Redesigning a nanobody against rhamnulose-1-phosphate aldolase

The target was rhamnulose-1-phosphate aldolase from Actinobaculum suis.

Target sequence: MGAAGARLDHLAAVEAGAGNISVACKKQPEGVEEIFPVVGELELPVAVPELAGWTVFVTGSGCRLREIKDRPKEIVSVVIPDATGRRAVWRRAPQATFTKPTSEFNSHLGVHADQVARRKVEHHVLVHGQPPYLTLLSHLPELSNDKAYNEAIFRWEAETIIQVPTGVKFLPFMIPGGEELGQANIAGLREHTMTIWAKHGLMVRSDISPMDAVDKVEYLEAGATYYYRHRLLGENAGGGLTKEELRGVVTAFNIDTTLV

Starting nanobody, numbered sequentially along the chain: QVQLQESGGGLVQPGGSLRLSCAASGFKIYSHLMRWYRQAPGEEREFVAFIKGFGRYINYADSVKGRFTISRDNGKNTLYLQMNSLKPEDTAVYFCVAQHETKPPSWGQGTQVTVSS

Here is the predicted structure of the unmutated complex.
Amino acid sequence: MGAAGARLDHLAAVEAGAGNISVACKKQPEGVEEIFPVVGELELPVAVPELAGWTVFVTGSGCRLREIKDRPKEIVSVVIPDATGRRAVWRRAPQATFTKPTSEFNSHLGVHADQVARRKVEHHVLVHGQPPYLTLLSHLPELSNDKAYNEAIFRWEAETIIQVPTGVKFLPFMIPGGEELGQANIAGLREHTMTIWAKHGLMVRSDISPMDAVDKVEYLEAGATYYYRHRLLGENAGGGLTKEELRGVVTAFNIDTTLV
Amino acid sequence: QVQLQESGGGLVQPGGSLRLSCAASGFKIYSHLMRWYRQAPGEEREFVAFIKGFGRYINYADSVKGRFTISRDNGKNTLYLQMNSLKPEDTAVYFCVAQHETKPPSWGQGTQVTVSS
Repeated sequence: MGAAGARLDHLAAVEAGAGNISVACKKQPEGVEEIFPVVGELELPVAVPELAGWTVFVTGSGCRLREIKDRPKEIVSVVIPDATGRRAVWRRAPQATFTKPTSEFNSHLGVHADQVARRKVEHHVLVHGQPPYLTLLSHLPELSNDKAYNEAIFRWEAETIIQVPTGVKFLPFMIPGGEELGQANIAGLREHTMTIWAKHGLMVRSDISPMDAVDKVEYLEAGATYYYRHRLLGENAGGGLTKEELRGVVTAFNIDTTLV
Repeated sequence: QVQLQESGGGLVQPGGSLRLSCAASGFKIYSHLMRWYRQAPGEEREFVAFIKGFGRYINYADSVKGRFTISRDNGKNTLYLQMNSLKPEDTAVYFCVAQHETKPPSWGQGTQVTVSS
């Protein structure tokens, strides 16, 4: 089972609703061929020569992330781009229930390719999810920009600015799975670890694991939840972390951030 | 400027112990994903261990699990690697690495560990 089995176990530990996950590994984990013996080919939705020879674990189209815990081989496949980055070897377990990778695969591949080239990382994780409160807030016109959105969600948990110092990049609504979203998402993730996909969801990156990526989402979803519930208290409720309190945290932990 | 300085390497007998240190300056190690890598002569660099956050995420390569312990002292801004039950195959230059979120990683200069009788 080896390292490929350990990779599946890490994916199965992530509990999430709708969404998709991918993990790009420079070196192929041990056991990939044993776990994913069904070999085929894919034409990739974007050219990614930067990922040539990499092993990309990715969830299938129509699959739910919460099912990974119980049925990881039914949900996950492996994509290994060739030298051109336009085609790939596609390996599946016999139990696979899907006929293609996630409909957001263009966005996953584009970000992996950009990040491995720019940052020289050898392991890279992406999670696309649809957390209800972060998504709900993305519908509000007054929050439809980086400044307003970040100010709204970073005021409600003292550790969030420590854990997500880059803040989030707010992307206006774009068609799911489309090229415009894919390009904007690549650019947004260059200086931020998370992008908000307005009226849709988000994408978050991690250098270590899907669980680490989900932890970042949970910090921000808690902030979004408190913001929403605070609004329900009425216009004069007050509260939240002040800019001075946030600066205090930034100073105490020497955080590299532009949020305050 | 980000700087990482390893120390504590040396010659040790099989079964012995060493503690490596990595003094960091120019940033707080608490806010970074911190790693140890090693490289034996003629081989590629090999992941050894990482630590992130308040120690919430710690992981080891299978070859060192149970023998090595990564830790840090945030007050001294120093990363540690406690190496026990050392074997000849642990002989390598050990590197301290800081993974930045939007930039390539910063590497220390390395410290030699030699396990030999």

Every structure and effect described here was computed, and none was confirmed by experiment.

When L33I and Q99D were modeled together, the complex was stabilized, and this variant became the incumbent. Binder Ile33 packed against target Ile208, as leucine had. Binder Asp99 kept glutamine's contact with target Asp207 and added a salt bridge to target Arg119. That pairing may have outweighed both the repulsion between the aspartates and the loss of hydrogen bonds from the binder's backbone to Arg119.

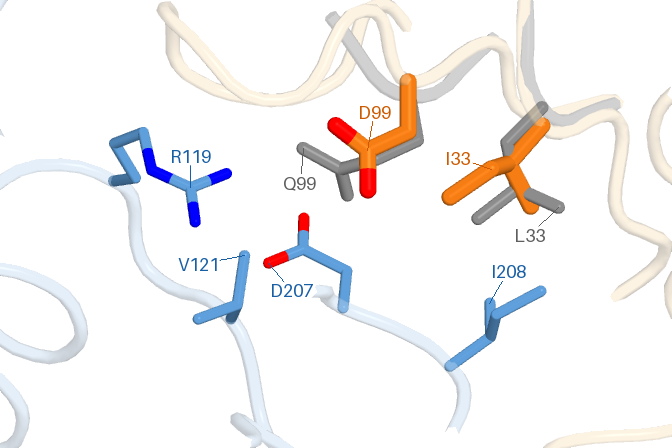
Q99D and L33I near target Arg119, Asp207 and Ile208, with old side chains in gray, new ones in orange and target residues in blue. The close-ups each come from a single predicted structure, whose polar contacts are dashed; some don't hold up in repeat predictions, and the text doesn't count them.

With F27K, Y30S, R35Y and F54Y included, the binder was predicted to outbind the incumbent, and all four were kept. Binder Phe27 had only grazed target Asn254, whereas lysine formed a salt bridge with target Asp256. Binder Tyr30 had packed against target Phe253; the smaller serine hydrogen-bonded to its backbone instead. Binder Tyr54 took up packing on Phe253, where Phe54 had lacked a steady contact, while position 35 remained peripheral. Phe253 was thus held through both ring and backbone, a plausible source of the gain.

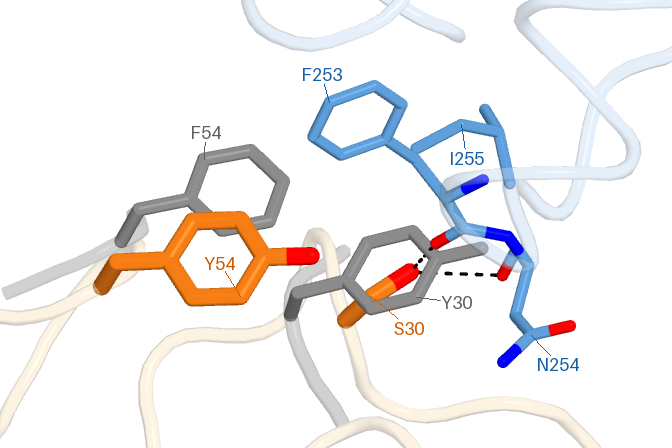
Y30S and F54Y beside target Phe253, Asn254 and Ile255, with the old binder laid onto the new pose.

Applied to this binder, K27F, G55P and I58T were predicted to be detrimental to binding. Restoring binder Phe27 removed the salt bridge to target Asp256. Binder Pro55 merely brushed target Gln163, and position 58 made no steady contact as either residue. Although binder Tyr54 gained contacts with target Glu159 and Ile162, binder Arg56 lost its salt bridge to target Asp215 and binder Tyr57 lost hold of target Met211. The rigid proline may have disturbed this CDR2 loop.

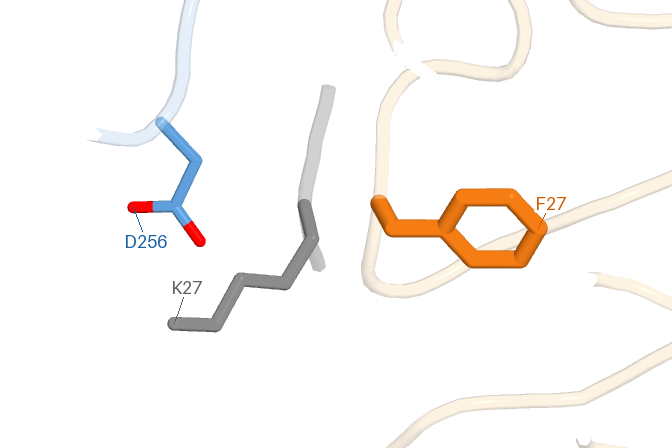
K27F and target Asp256.

Modeling Y35R, F50Q, D99G and E101D destabilized the complex and shifted the pose. Binder Arg35 gained a hydrogen bond to the backbone of target Asp207, but Gln50 gave up most of phenylalanine's packing on target Ile208, and Gly99 could not pair with target Arg119. Binder Asp101 lay against target Thr166 and Thr193 and lost glutamate's salt bridge to target Lys216. Aspartate has the same charge but is one carbon shorter, so reach probably mattered.

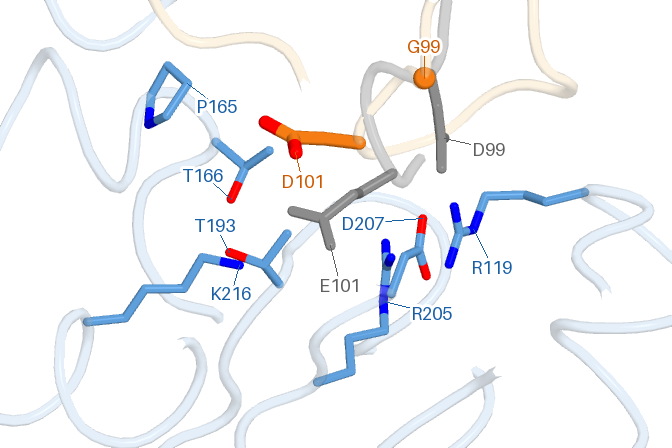
E101D and D99G among target Arg119, Thr166, Thr193, Asp207 and Lys216.

A binder carrying S31M, R56K and P105L was expected to bind more tightly than the incumbent, and replaced it. Binder Ser31 had only skimmed the target, whereas the longer, nonpolar methionine packed against target Ile162 and Ile255. Binder Lys56 preserved arginine's salt bridge to target Asp215. Binder Leu105 extended proline's packing on target Val121 to Lys120 and formed a backbone-to-backbone hydrogen bond with target Arg119; unlike proline, leucine has an amide hydrogen to donate. Binder His100 also gained a hydrogen bond to target Asp256. Fuller nonpolar packing probably contributed, although no substitution was tested alone.

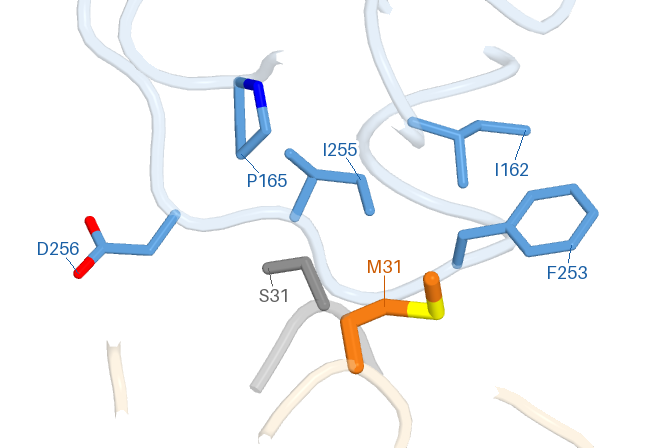
S31M near target Ile162, Pro165, Phe253, Ile255 and Asp256.

The combination of Y54R, D99F, E101D and T102S was predicted to be strongly detrimental to binding. The model could not place the variant reliably, so its contacts were unknown. It altered the binder side chains that had packed on target Phe253 and Glu191 and those that had paired with target Arg119 and Lys216, and any of these changes could have contributed.

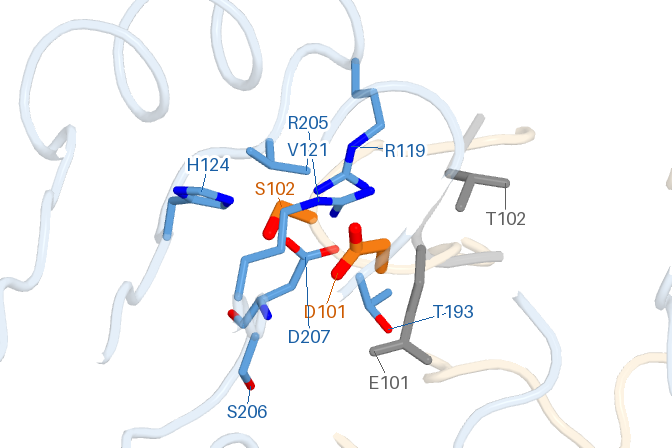
E101D and T102S near target Arg119, Thr193, Arg205 and Asp207, with the variant laid onto the incumbent's pose.

When F50Y, D99W and P104I were modeled, the complex was greatly destabilized and no dependable pose emerged. In the incumbent, binder Phe50 rested on target Ile208, while binder Asp99 and Pro104 both engaged target Arg119. Tryptophan removed the charge at 99 and added considerable bulk, and replacing the proline may have loosened CDR3.

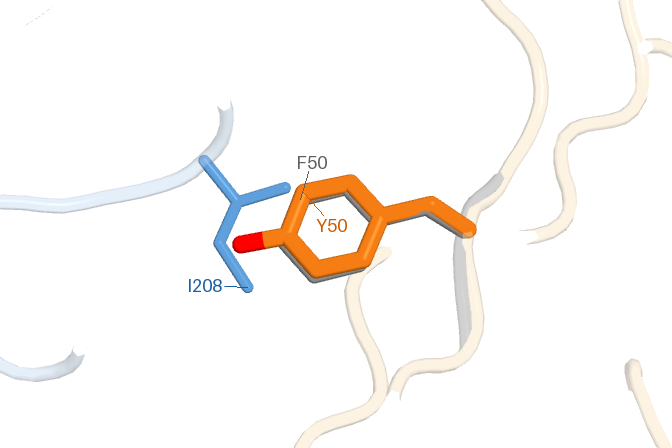
F50Y beside target Ile208, with the variant laid onto the incumbent's pose.

With K56T, E101D and L105Y present, the binder was predicted to fall far short of the incumbent. The short, neutral Thr56 lost the salt bridge to target Asp215, and binder Asp101 again lay against target Thr166 and Thr193 without pairing with Lys216. Binder Tyr105 kept target Val121 and hydrogen-bonded to target Asp207, but gave up leucine's contacts with Arg119 and Lys120. The new hydrogen bond appeared to be poor compensation for the lost charge pairs.

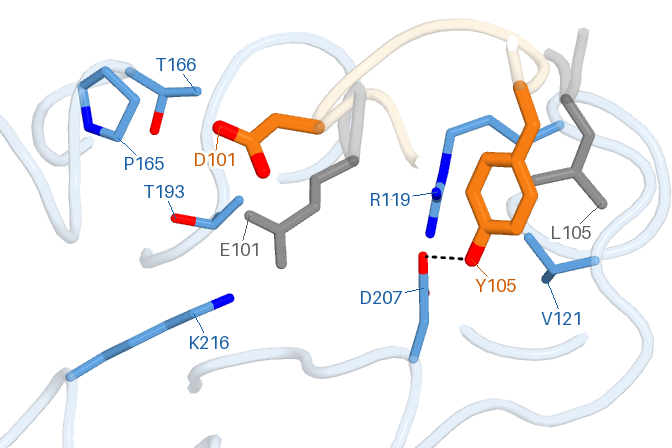
E101D and L105Y among target Arg119, Val121, Thr166, Thr193, Asp207 and Lys216.

Applied together, K28H, S30V, E101W and P104W were predicted to harm binding severely, leaving the pose uncertain. Binder Lys28 had packed on target Asn254, and Pro104 on target Arg119. Valine lacked the hydroxyl that binder Ser30 offered to the backbone of target Phe253, and Trp101 could not form a salt bridge with target Lys216. The large rings may also have crowded CDR3.

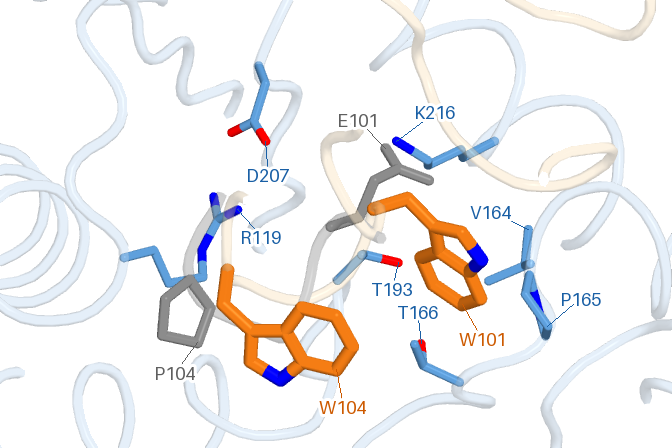
E101W and P104W near target Arg119, Thr166, Thr193 and Lys216, with the variant laid onto the incumbent's pose.

Modeling S30E with T102S destabilized the complex greatly, and no trustworthy pose was found. Glutamate replaced the binder serine that had bonded to target Phe253, possibly bringing negative charge near target Asp256. Binder Thr102, which had packed on target Glu191, lost only a methyl group. The earlier contacts did not clearly explain so large an effect.

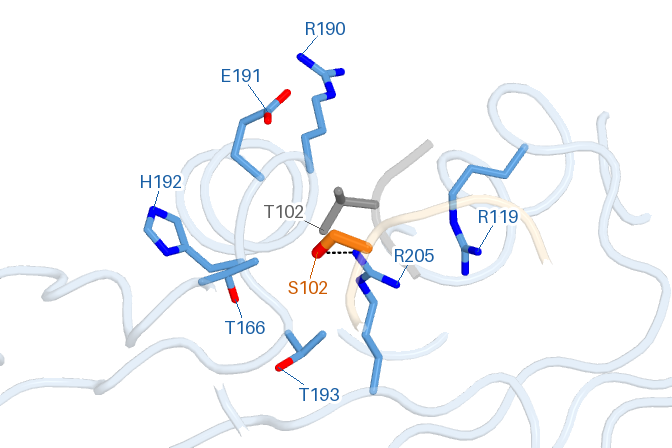
T102S near target Arg190, Glu191, His192 and Thr193.

A binder containing Y35E, Y54H and D99Y was expected to underperform the incumbent by a wide margin, and could not be positioned with confidence. Glu35 put an acid at a binder position bordering target Asp207, and His54 offered target Phe253 a smaller, more polar ring. Tyr99 removed the charge that had paired with target Arg119. Like the earlier aromatic residues at 99, it accompanied the loss of a reliable pose, though never as the sole change.

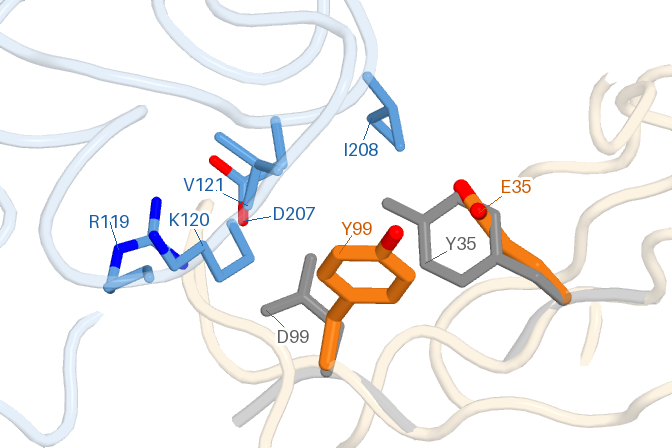
D99Y and Y35E near target Arg119, Asp207 and Ile208, with the variant laid onto the incumbent's pose.

Y54F and D99G together were predicted to be detrimental to binding. Binder Gly99 lost the salt bridge to target Arg119, and Phe54, though lacking only a hydroxyl, no longer held target Phe253. Binder Lys28, Ser30 and His100 also lost their contacts with target Asn254, Phe253 and Asp256, respectively, suggesting that this whole edge of the interface had loosened.

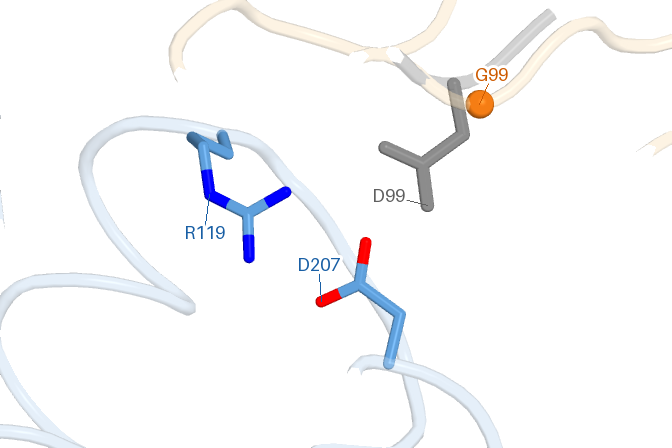
D99G with target Arg119 and Asp207.

When S30A and E101T were modeled, the complex was strongly destabilized and its geometry became uncertain. Alanine lacked the hydroxyl of binder Ser30, and threonine had neither the length nor the charge with which binder Glu101 had engaged target Lys216. Both residues were small, so lost polar interactions seemed a likelier cause than crowding.

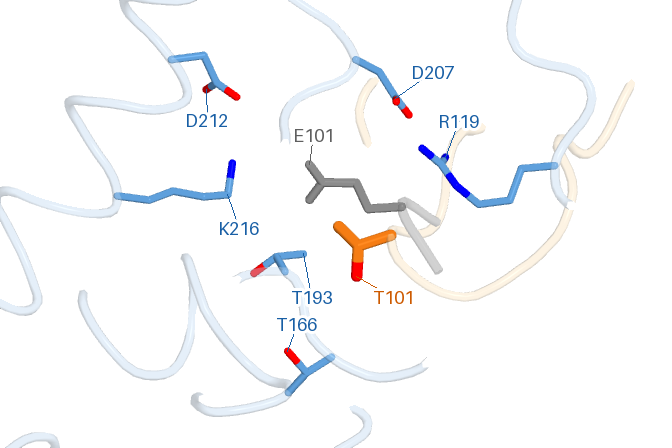
E101T near target Arg119, Thr166, Thr193, Asp212 and Lys216.

With S30Q and E101W included, the binder was predicted to bind far more weakly than the incumbent, again without a credible pose. Binder Gln30 could still donate a hydrogen bond, but its length may not have suited the backbone of target Phe253. Binder Trp101 again removed the partner of target Lys216. Because every replacement of Ser30 came with a change at 101 or 102, its own importance remained unresolved.

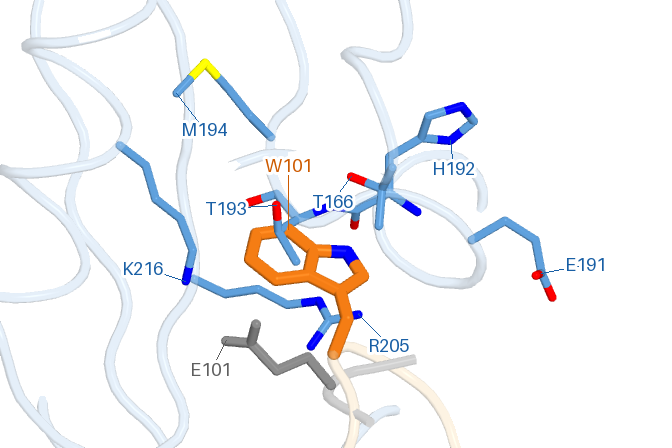
E101W near target Thr166, Thr193, Arg205 and Lys216, with the variant laid onto the incumbent's pose.

The best design was therefore the fifth variant, carrying F27K, Y30S, S31M, L33I, R35Y, F54Y, R56K, Q99D and P105L. It had a confidently modeled interface and was predicted to bind far better than the starting nanobody, although the salt bridge from binder Lys27 was no longer among its contacts.

Final sequence: QVQLQESGGGLVQPGGSLRLSCAASGKKISMHIMYWYRQAPGEEREFVAFIKGYGKYINYADSVKGRFTISRDNGKNTLYLQMNSLKPEDTAVYFCVADHETKPLSWGQGTQVTVSS

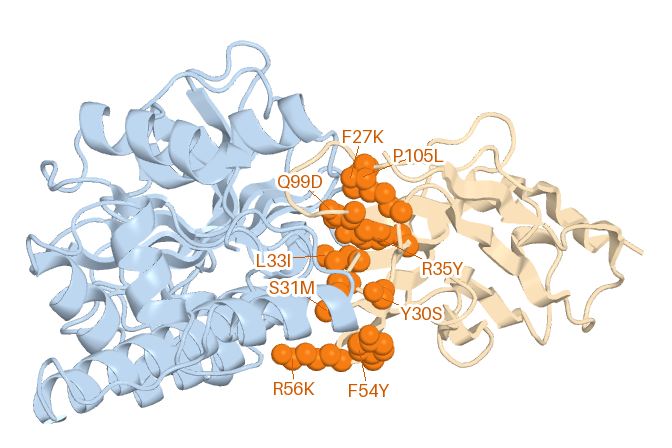
The final complex, with the target in pale blue, the binder in pale orange and side chains that differ from the start as orange spheres.

For this target, the predictions favored matched charges: binder Asp99 for target Arg119, the long Glu101 for target Lys216, and basic residues at 52 and 56 for target Asp212 and Asp215. They also favored nonpolar packing, with binder Ile33, Phe50 and Tyr57 on target Ile208, Met31 on target Ile162 and Ile255, and Leu105 on target Val121. Target Phe253 was best served by binder Tyr54 against its side chain and Ser30 at its backbone. Since substitutions were always made in groups, the warnings apply to combinations, but the predictions argued against glycine or aromatic residues at binder position 99, shortening or neutralizing Glu101, and removing the positive charge at 56.